# Mutating a minibinder against a deazaflavin-dependent nitroreductase family protein

The starting design was a 77-residue minibinder with two helices, aimed at a deazaflavin-dependent nitroreductase family protein.

Target: MTSSTRPYVRRPWIARAVGDRLAPRFRPALVRRLSVPGRVTGRWRTTPVAVLDHGGASYLVAAFGVTDWALDLRASGRGRLTRADGRASFEIIATEVPVTERGPVLAAYRTSFGSAPGVAGAFRALPDPADHPTFRITP

Starting design: SREERIKKLLEANFEDYAELFEDIVKVFKEVFEENKEEFPEDMTFADFIEENRPLFEFYVGMALELMIEDVEEILSQ

The predicted pose of the binder on its target:
Amino acid sequence: MTSSTRPYVRRPWIARAVGDRLAPRFRPALVRRLSVPGRVTGRWRTTPVAVLDHGGASYLVAAFGVTDWALDLRASGRGRLTRADGRASFEIIATEVPVTERGPVLAAYRTSFGSAPGVAGAFRALPDPADHPTFRITP
Amino acid sequence: SREERIKKLLEANFEDYAELFEDIVKVFKEVFEENKEEFPEDMTFADFIEENRPLFEFYVGMALELMIEDVEEILSQ
């Protein structure tokens, strides 16, 4: 669970707790729910994520740092994406983008989502691409 | 006029938008209060929000984008 040797947003479980409660209040097309098996417990956990479409591929980006969901997804290589309204879901295979290749994807992420409060601040606080786990996803 | 139409949209939907922002604050408060043992005894809710400002601003920003989408729909008519 702990990642004390790597920078991250403090107490990443808070993002999951808040996201689980707020997911129903936002439009399904803007917010997806990612379900991933916990890397320690094996129990599936759900968190809100945005899906970035870039260059004909789809990506998940941990904008707020090396979060629990990012570590879980890294460990399992698989997950499930569900619309916020629960009506459509599908399994994904997640391949982590090497740090040296993240630049264009992170730039696209900031272009698509950077106007939202918090995203620009997160990238200012965590300027190193290594602090933003990035996954290419496929069905 | 566009300004008048936007004003009417905001007036007609004010309670819905206000409720959305209030729900964001309420959820953060619930998480803070339900998990107080994880935080210093003297941490206030204001301190909690400041410590988690990027996350809080992310949700406020999403709420604002929903309002903007409604305005843009009116402007496209």
């Amino acid at each position: 669970m702990t990642s004390s040797t790597r920078p991250y947003v403090r107490r990443p479980w808070i993002a999951r707790a808040v996201g689980d409660r707020l997911a129903p209040r936002f439009r399904p097309a803007l917010v997806r729910r990612l379900s991933v098996p916990g890397r320690v417990t094996g129990r599936w956990r759900t968190t809100p994520v945005a899906v970035l479409d870039h260059g004909g591929a789809s990506y998940l980006v941990a904008a707020f740092g090396v979060t629990d969901w990012a570590l879980d997804l890294r460990a399992s290589g698989r997950g499930r994406l569900t619309r916020a309204d629960g009506r459509a879901s599908f399994e994904i295979i997640a391949t982590e983008v090497p740090v040296t290749e993240r630049g264009p994807v992170l730039a696209a992420y900031r272009t698509s989502f950077g106007s939202a409060p918090g995203v620009a601040g997160a990238f200012r606080a965590l300027p190193d691409p290594a602090d933003h786990p990035t996954f290419r996803i496929t069905p | 006029s566009r300004e008048e139409r936007i004003k009417k949209l905001l007036e007609a939907n004010f309670e819905d938008y206000a409720e959305l922002f209030e729900d964001i604050v309420k959820v953060f408060k619930e998480v803070f209060e339900e998990n107080k043992e994880e935080f210093p005894e003297d941490m206030t809710f204001a301190d909690f929000i400041e410590e988690n400002r990027p996350l809080f601003e992310f949700y406020v920003g999403m709420a604002l984008e929903l309002m903007i989408e409604d305005v843009e729909e009116i402007l496209s008519q």

The binder's Leu20, Ile24, Val27, Val31, Leu55 and Tyr59 covered a hydrophobic strip that included target Val18, Leu22 and Phe26. Alongside it, binder Asp23, Glu34 and Glu51 paired with target Arg25, Arg21 and Arg11, respectively.

All structures and binding outcomes here were computed, not measured. Each step mutated the incumbent, the best design up to that point, and was compared with it.

## Step 1: G61N and E69S

The predicted effect of G61N with E69S was neither stronger nor weaker binding. Both helix 2 positions lacked steady target contacts before and after, which may explain the tolerance. The starting design remained the incumbent.

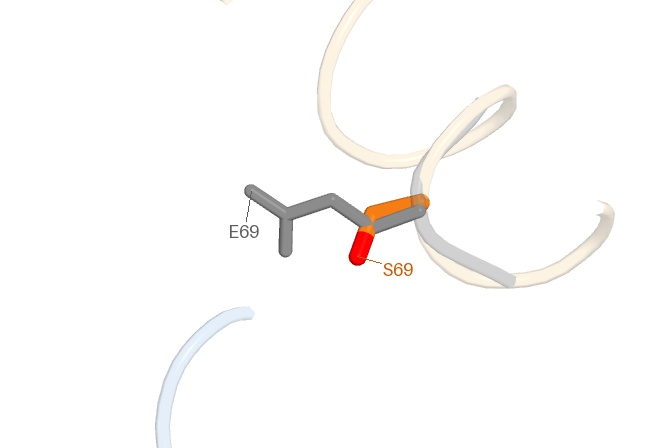
E69S, with no target residue near enough to draw; close-ups show old side chains in gray, new ones in orange and target residues in blue. Dashes in these pictures mark polar contacts in a single prediction; some don't hold up in repeat predictions, and the text doesn't count them.

## Step 2: E22A

For E22A, the prediction was essentially no change. Binder Glu22, on helix 1, had no stable contact to lose, although the variant could not be placed reliably. It was not kept.

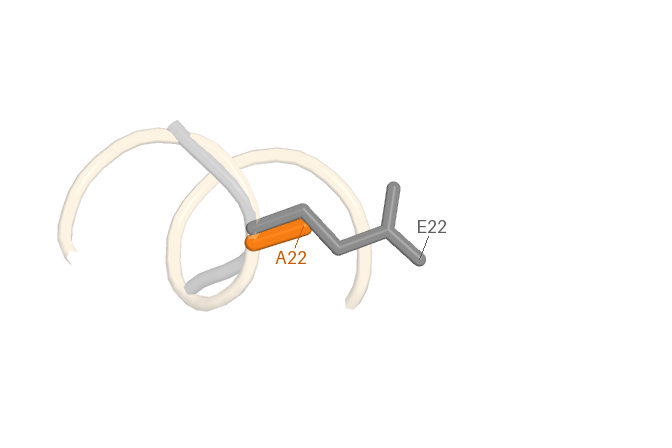
E22A, with no target residue close enough to show.

## Step 3: N52L

The N52L variant was predicted to be a far stronger binder and became the incumbent. Leucine, like asparagine before it, lay against target Ile14 from helix 2, but the pose shifted. Binder Arg5 gained a salt bridge to target Asp131, and binder Leu9 reached target Ala125 and Leu126, while binder Phe48 and Leu55 loosened from Ile14. Leucine suits a nonpolar neighbor, yet the gain may have owed more to this repositioning.

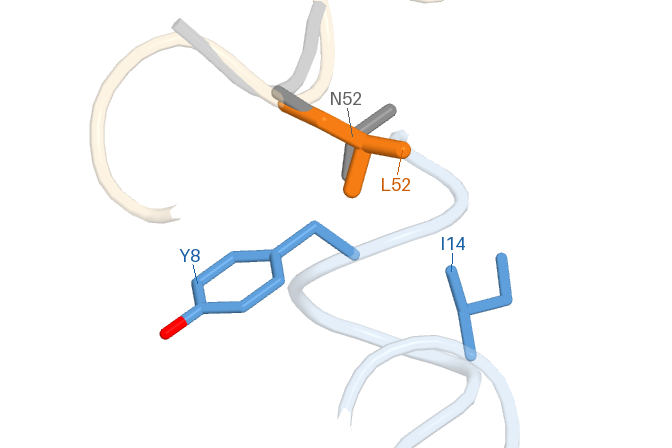
N52L beside target Tyr8 and Ile14.

## Step 4: F48Y

In the model, F48Y performed far worse than the incumbent and was dropped. Binder Phe48, on helix 2, had only grazed target Ile14, and the variant had no dependable pose. So slight a contact does not explain the loss; the added hydroxyl might have disturbed the binder's own packing.

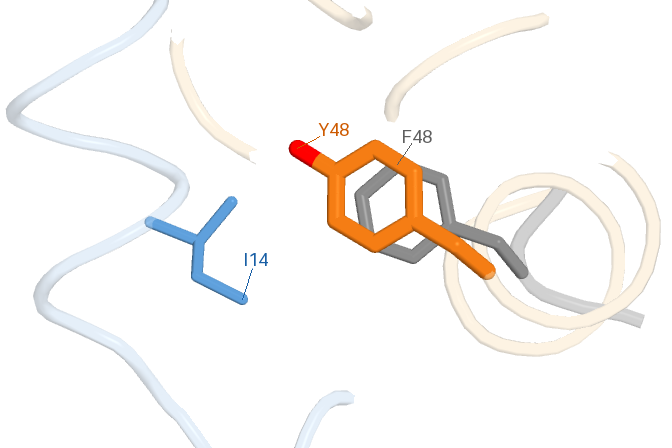
F48Y beside target Ile14.

## Step 5: E30S

Predicted binding deteriorated sharply after E30S, which was discarded. Binder Glu30, on helix 1, had formed a salt bridge with target Arg21. Serine is short and uncharged, so it probably could not replace that link, though the variant's placement was uncertain.

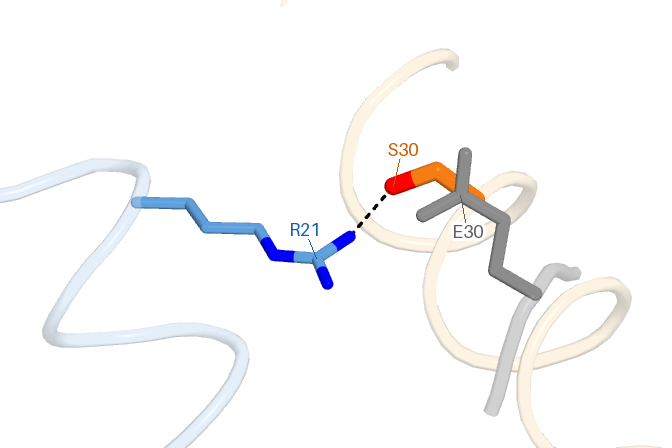
E30S beside target Arg21.

## Step 6: E51K and L55V

E51K with L55V fell far below the incumbent in predicted binding and was set aside. On helix 2, Glu51 had brushed target Arg6, Pro7 and Tyr8, while Leu55 had covered target Ala15 and Val18. No reliable pose emerged. Lysine could repel nearby arginines, and valine is shorter and less suited to helices, so either could have been responsible.

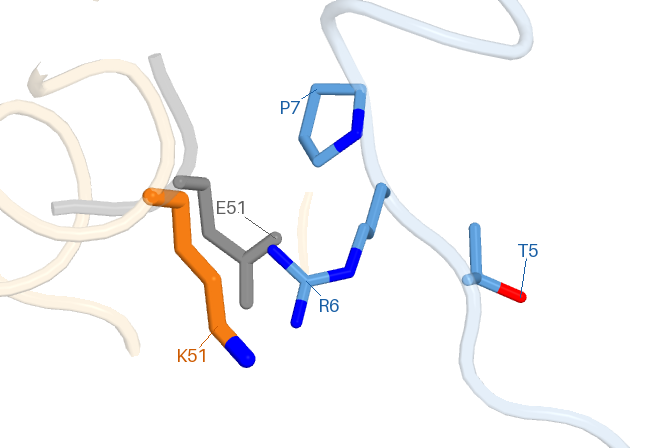
E51K near target Thr5, Arg6 and Pro7.

## Step 7: L9S and D16N

The predicted effect of L9S with D16N was much weaker binding, and neither was kept. On helix 1, Leu9 had nestled against target Ala122, Ala125 and Leu126. Binder Asp16 had hydrogen-bonded to the backbone of target Gly118 and Gly121 and paired with Arg124. Neither replacement held a steady contact. Losing hydrophobic bulk and negative charge plausibly released this patch, but their shares could not be separated.

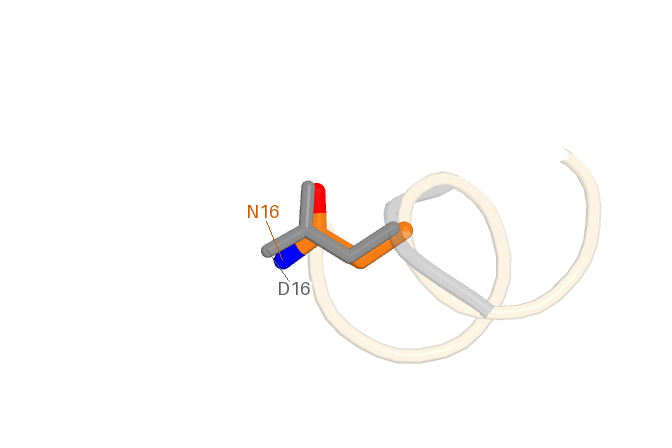
D16N, with no target residue within drawing range.

## Step 8: E38Q

For E38Q, the forecast was far worse binding, so the incumbent stayed. Binder Glu38, on helix 1, had rested on target Trp13 and formed a salt bridge with Arg11. Glutamine kept the Trp13 contact and hydrogen-bonded to Arg11 through its backbone, but lacked the charge pair. Farther away, binder Arg5 lost target Asp131 and binder Leu9 lost target Ala125, suggesting a wider disturbance.

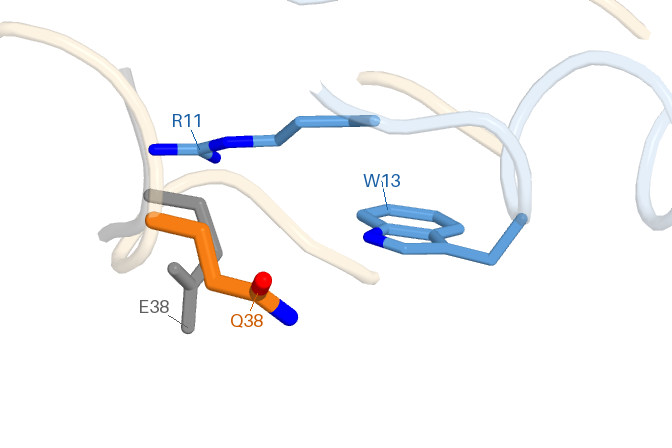
E38Q beside target Arg11 and Trp13.

## Step 9: E38Y and D70S

The variant with E38Y and D70S was modeled as neither stronger nor weaker and was not adopted. Binder Tyr38 gave up the Arg11 salt bridge but touched target Tyr8 as well as Trp13. On helix 2, Ser70 met target Phe64 as aspartate had. Charge at position 38 was therefore not indispensable; aromatic packing or D70S may have compensated.

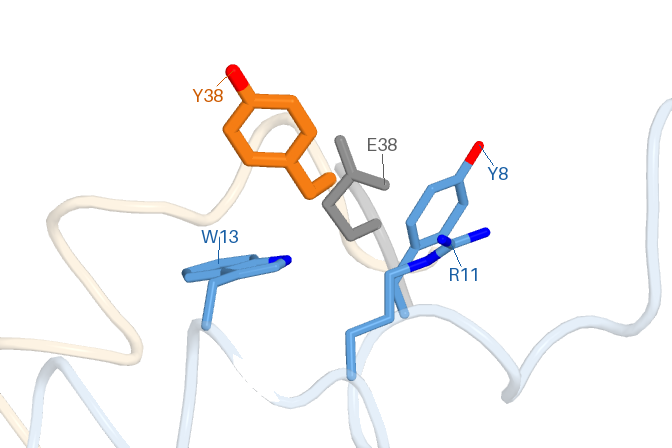
E38Y among target Tyr8, Arg11 and Trp13.

## Step 10: I24E and E51F

I24E with E51F performed far worse than the incumbent in the prediction, and both were dropped. Binder Ile24, on helix 1, had lain against target Leu22 and Phe26, whereas binder Glu51 had only skimmed the target's N-terminal region. The variant's position was unresolved. Burying a carboxylate in the hydrophobic strip could be costly, but E51F may also have contributed.

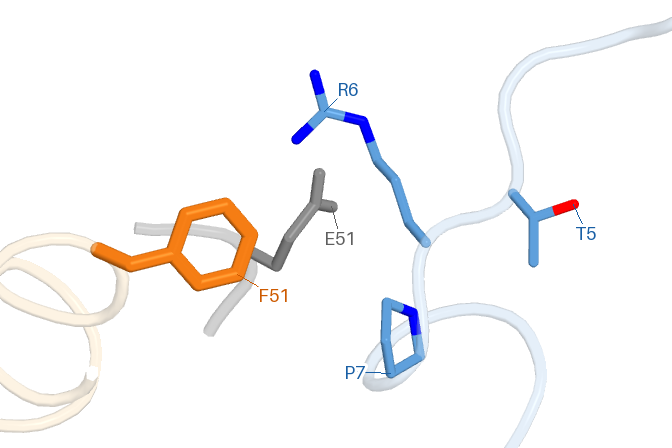
E51F near target Thr5, Arg6 and Pro7.

## Step 11: V31M

Computed binding fell steeply after V31M, and valine was retained. From helix 1, it had fitted against target Ala17, Val18 and Arg21. Methionine is also hydrophobic, but its longer side chain may have crowded the site. Without a trustworthy pose, that remained an inference.

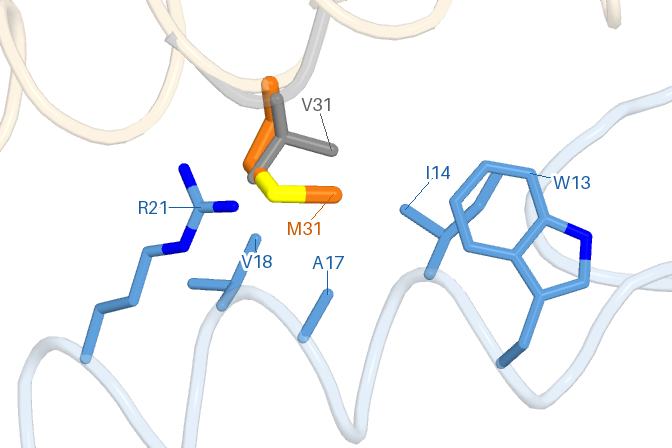
V31M among target Trp13, Ile14, Ala17, Val18 and Arg21.

## Step 12: N13V and L52N

N13V with L52N outperformed the incumbent in predicted binding and replaced it. On helix 1, Asn13 had hardly reached target Phe64 and Gly118; valine packed against both, offering a nonpolar surface suited to the aromatic ring. The restored binder Asn52 still touched target Ile14, and binder Phe48 regained that contact. The backbone of binder Ala12 also gained a hydrogen bond to target Arg124. This step alone could not divide the credit, but it showed that Leu52 was dispensable alongside Val13.

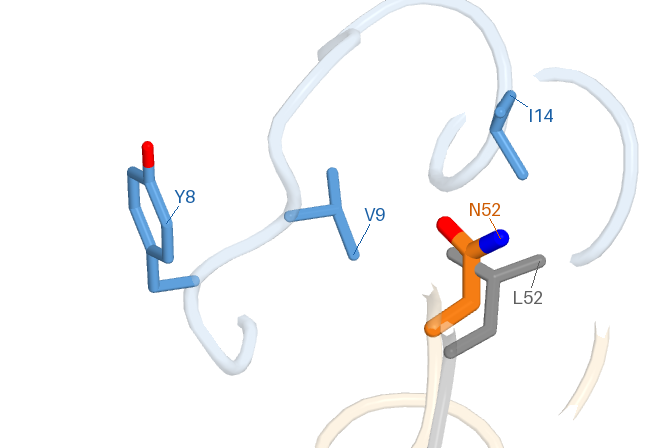
L52N beside target Tyr8, Val9 and Ile14.

## Step 13: F48T

The predicted effect of F48T was weaker binding, so it was not kept. Threonine lost the phenylalanine's contact with target Ile14, although binder Glu51 gained a salt bridge to target Arg11. Together with F48Y, this suggested that the position favored a large, fully nonpolar side chain.

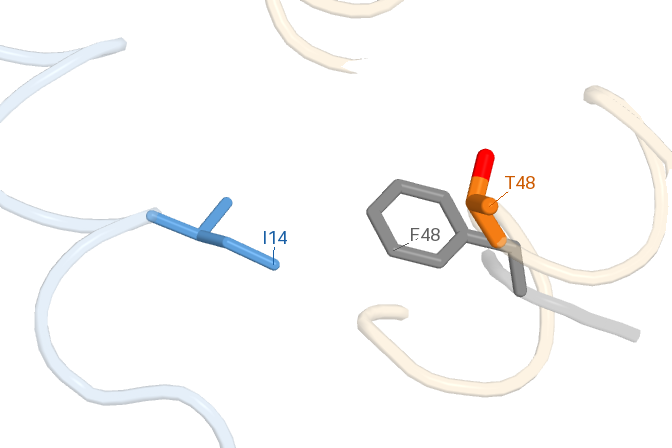
F48T and target Ile14.

## Step 14: E22A and M67F

For E22A with M67F, the expectation was no appreciable change, and the incumbent stood. Neither position, on helices 1 and 2 respectively, engaged the target steadily before or after, which probably left little to gain or lose.

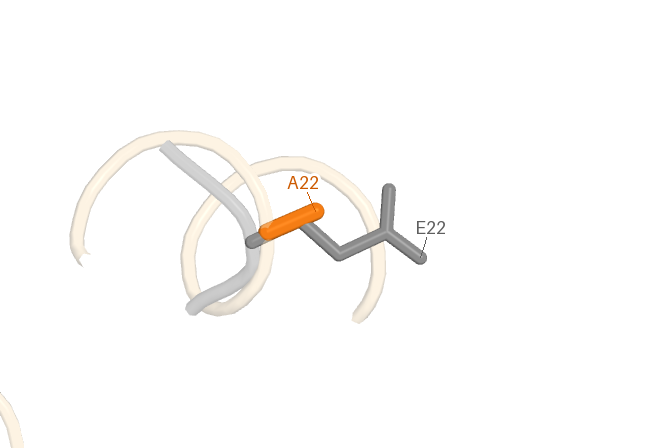
E22A, with no target residue near enough to appear.

## Step 15: L20Y

The L20Y variant was predicted to be the weaker binder and was discarded. On helix 1, tyrosine kept leucine's contacts with target Arg25, Phe26 and Pro117, but binder Ile24 and Ala63 both lost Phe26. The larger ring may have displaced its neighbors.

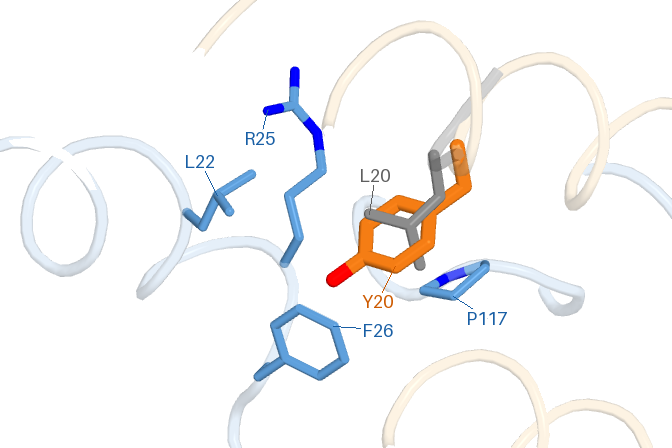
L20Y among target Leu22, Arg25, Phe26 and Pro117.

## Step 16: I24R

In the model, I24R performed worse than the incumbent and was dropped. Isoleucine had covered target Leu22 and Phe26, whereas arginine only brushed Leu22. Binder Leu20 also lost target Arg25 and Phe26. As with the glutamate tried earlier, a charged side chain seemed poorly suited to this hydrophobic site.

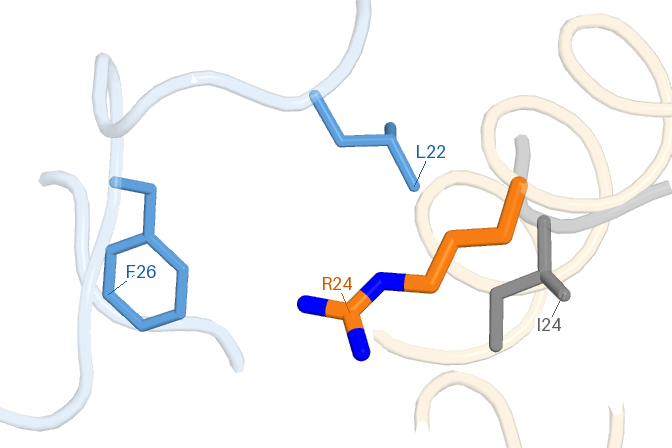
I24R beside target Leu22 and Phe26.

## The resulting design

The best design came from step 12: SREERIKKLLEAVFEDYAELFEDIVKVFKEVFEENKEEFPEDMTFADFIEENRPLFEFYVGMALELMIEDVEEILSQ

It was predicted to bind far better than the start, with a confidently modeled interface. Because position 52 had returned to asparagine, N13V was the only net mutation, and this comparison isolated its benefit.

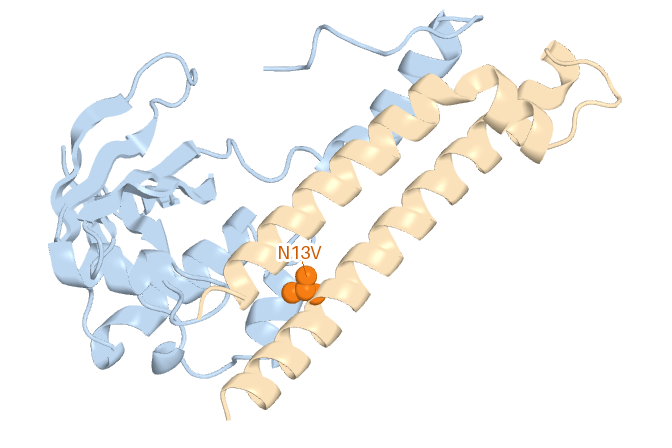
The final complex, with the target in pale blue, the binder in pale orange and the side chain that differs from the start as orange spheres.

## What this target wants from a binder

The predictions favored coverage of two patches. Along the target strip from Ile14 to Phe26, they preferred nonpolar binder residues of the right size: Leu20, Ile24, Val31 and Phe48, with less direct evidence for Leu55. Bordering acids complemented target arginines, notably binder Glu30 at Arg21 and Glu38 at Arg11, although tyrosine at 38 was tolerated alongside D70S.

At the second patch, formed by target Phe64 and the stretch from Pro117 to Asp131, they favored a compact hydrophobic Val13, together with the binder's Leu9 and Asp16, which were tested only as a pair.

They argued against charge at binder position 24, bulkier replacements at 20 and 31, hydroxyl-bearing residues at 48, and swapping Glu30 for serine or Glu38 for glutamine. Mutations at positions lacking target contacts offered no predicted gain.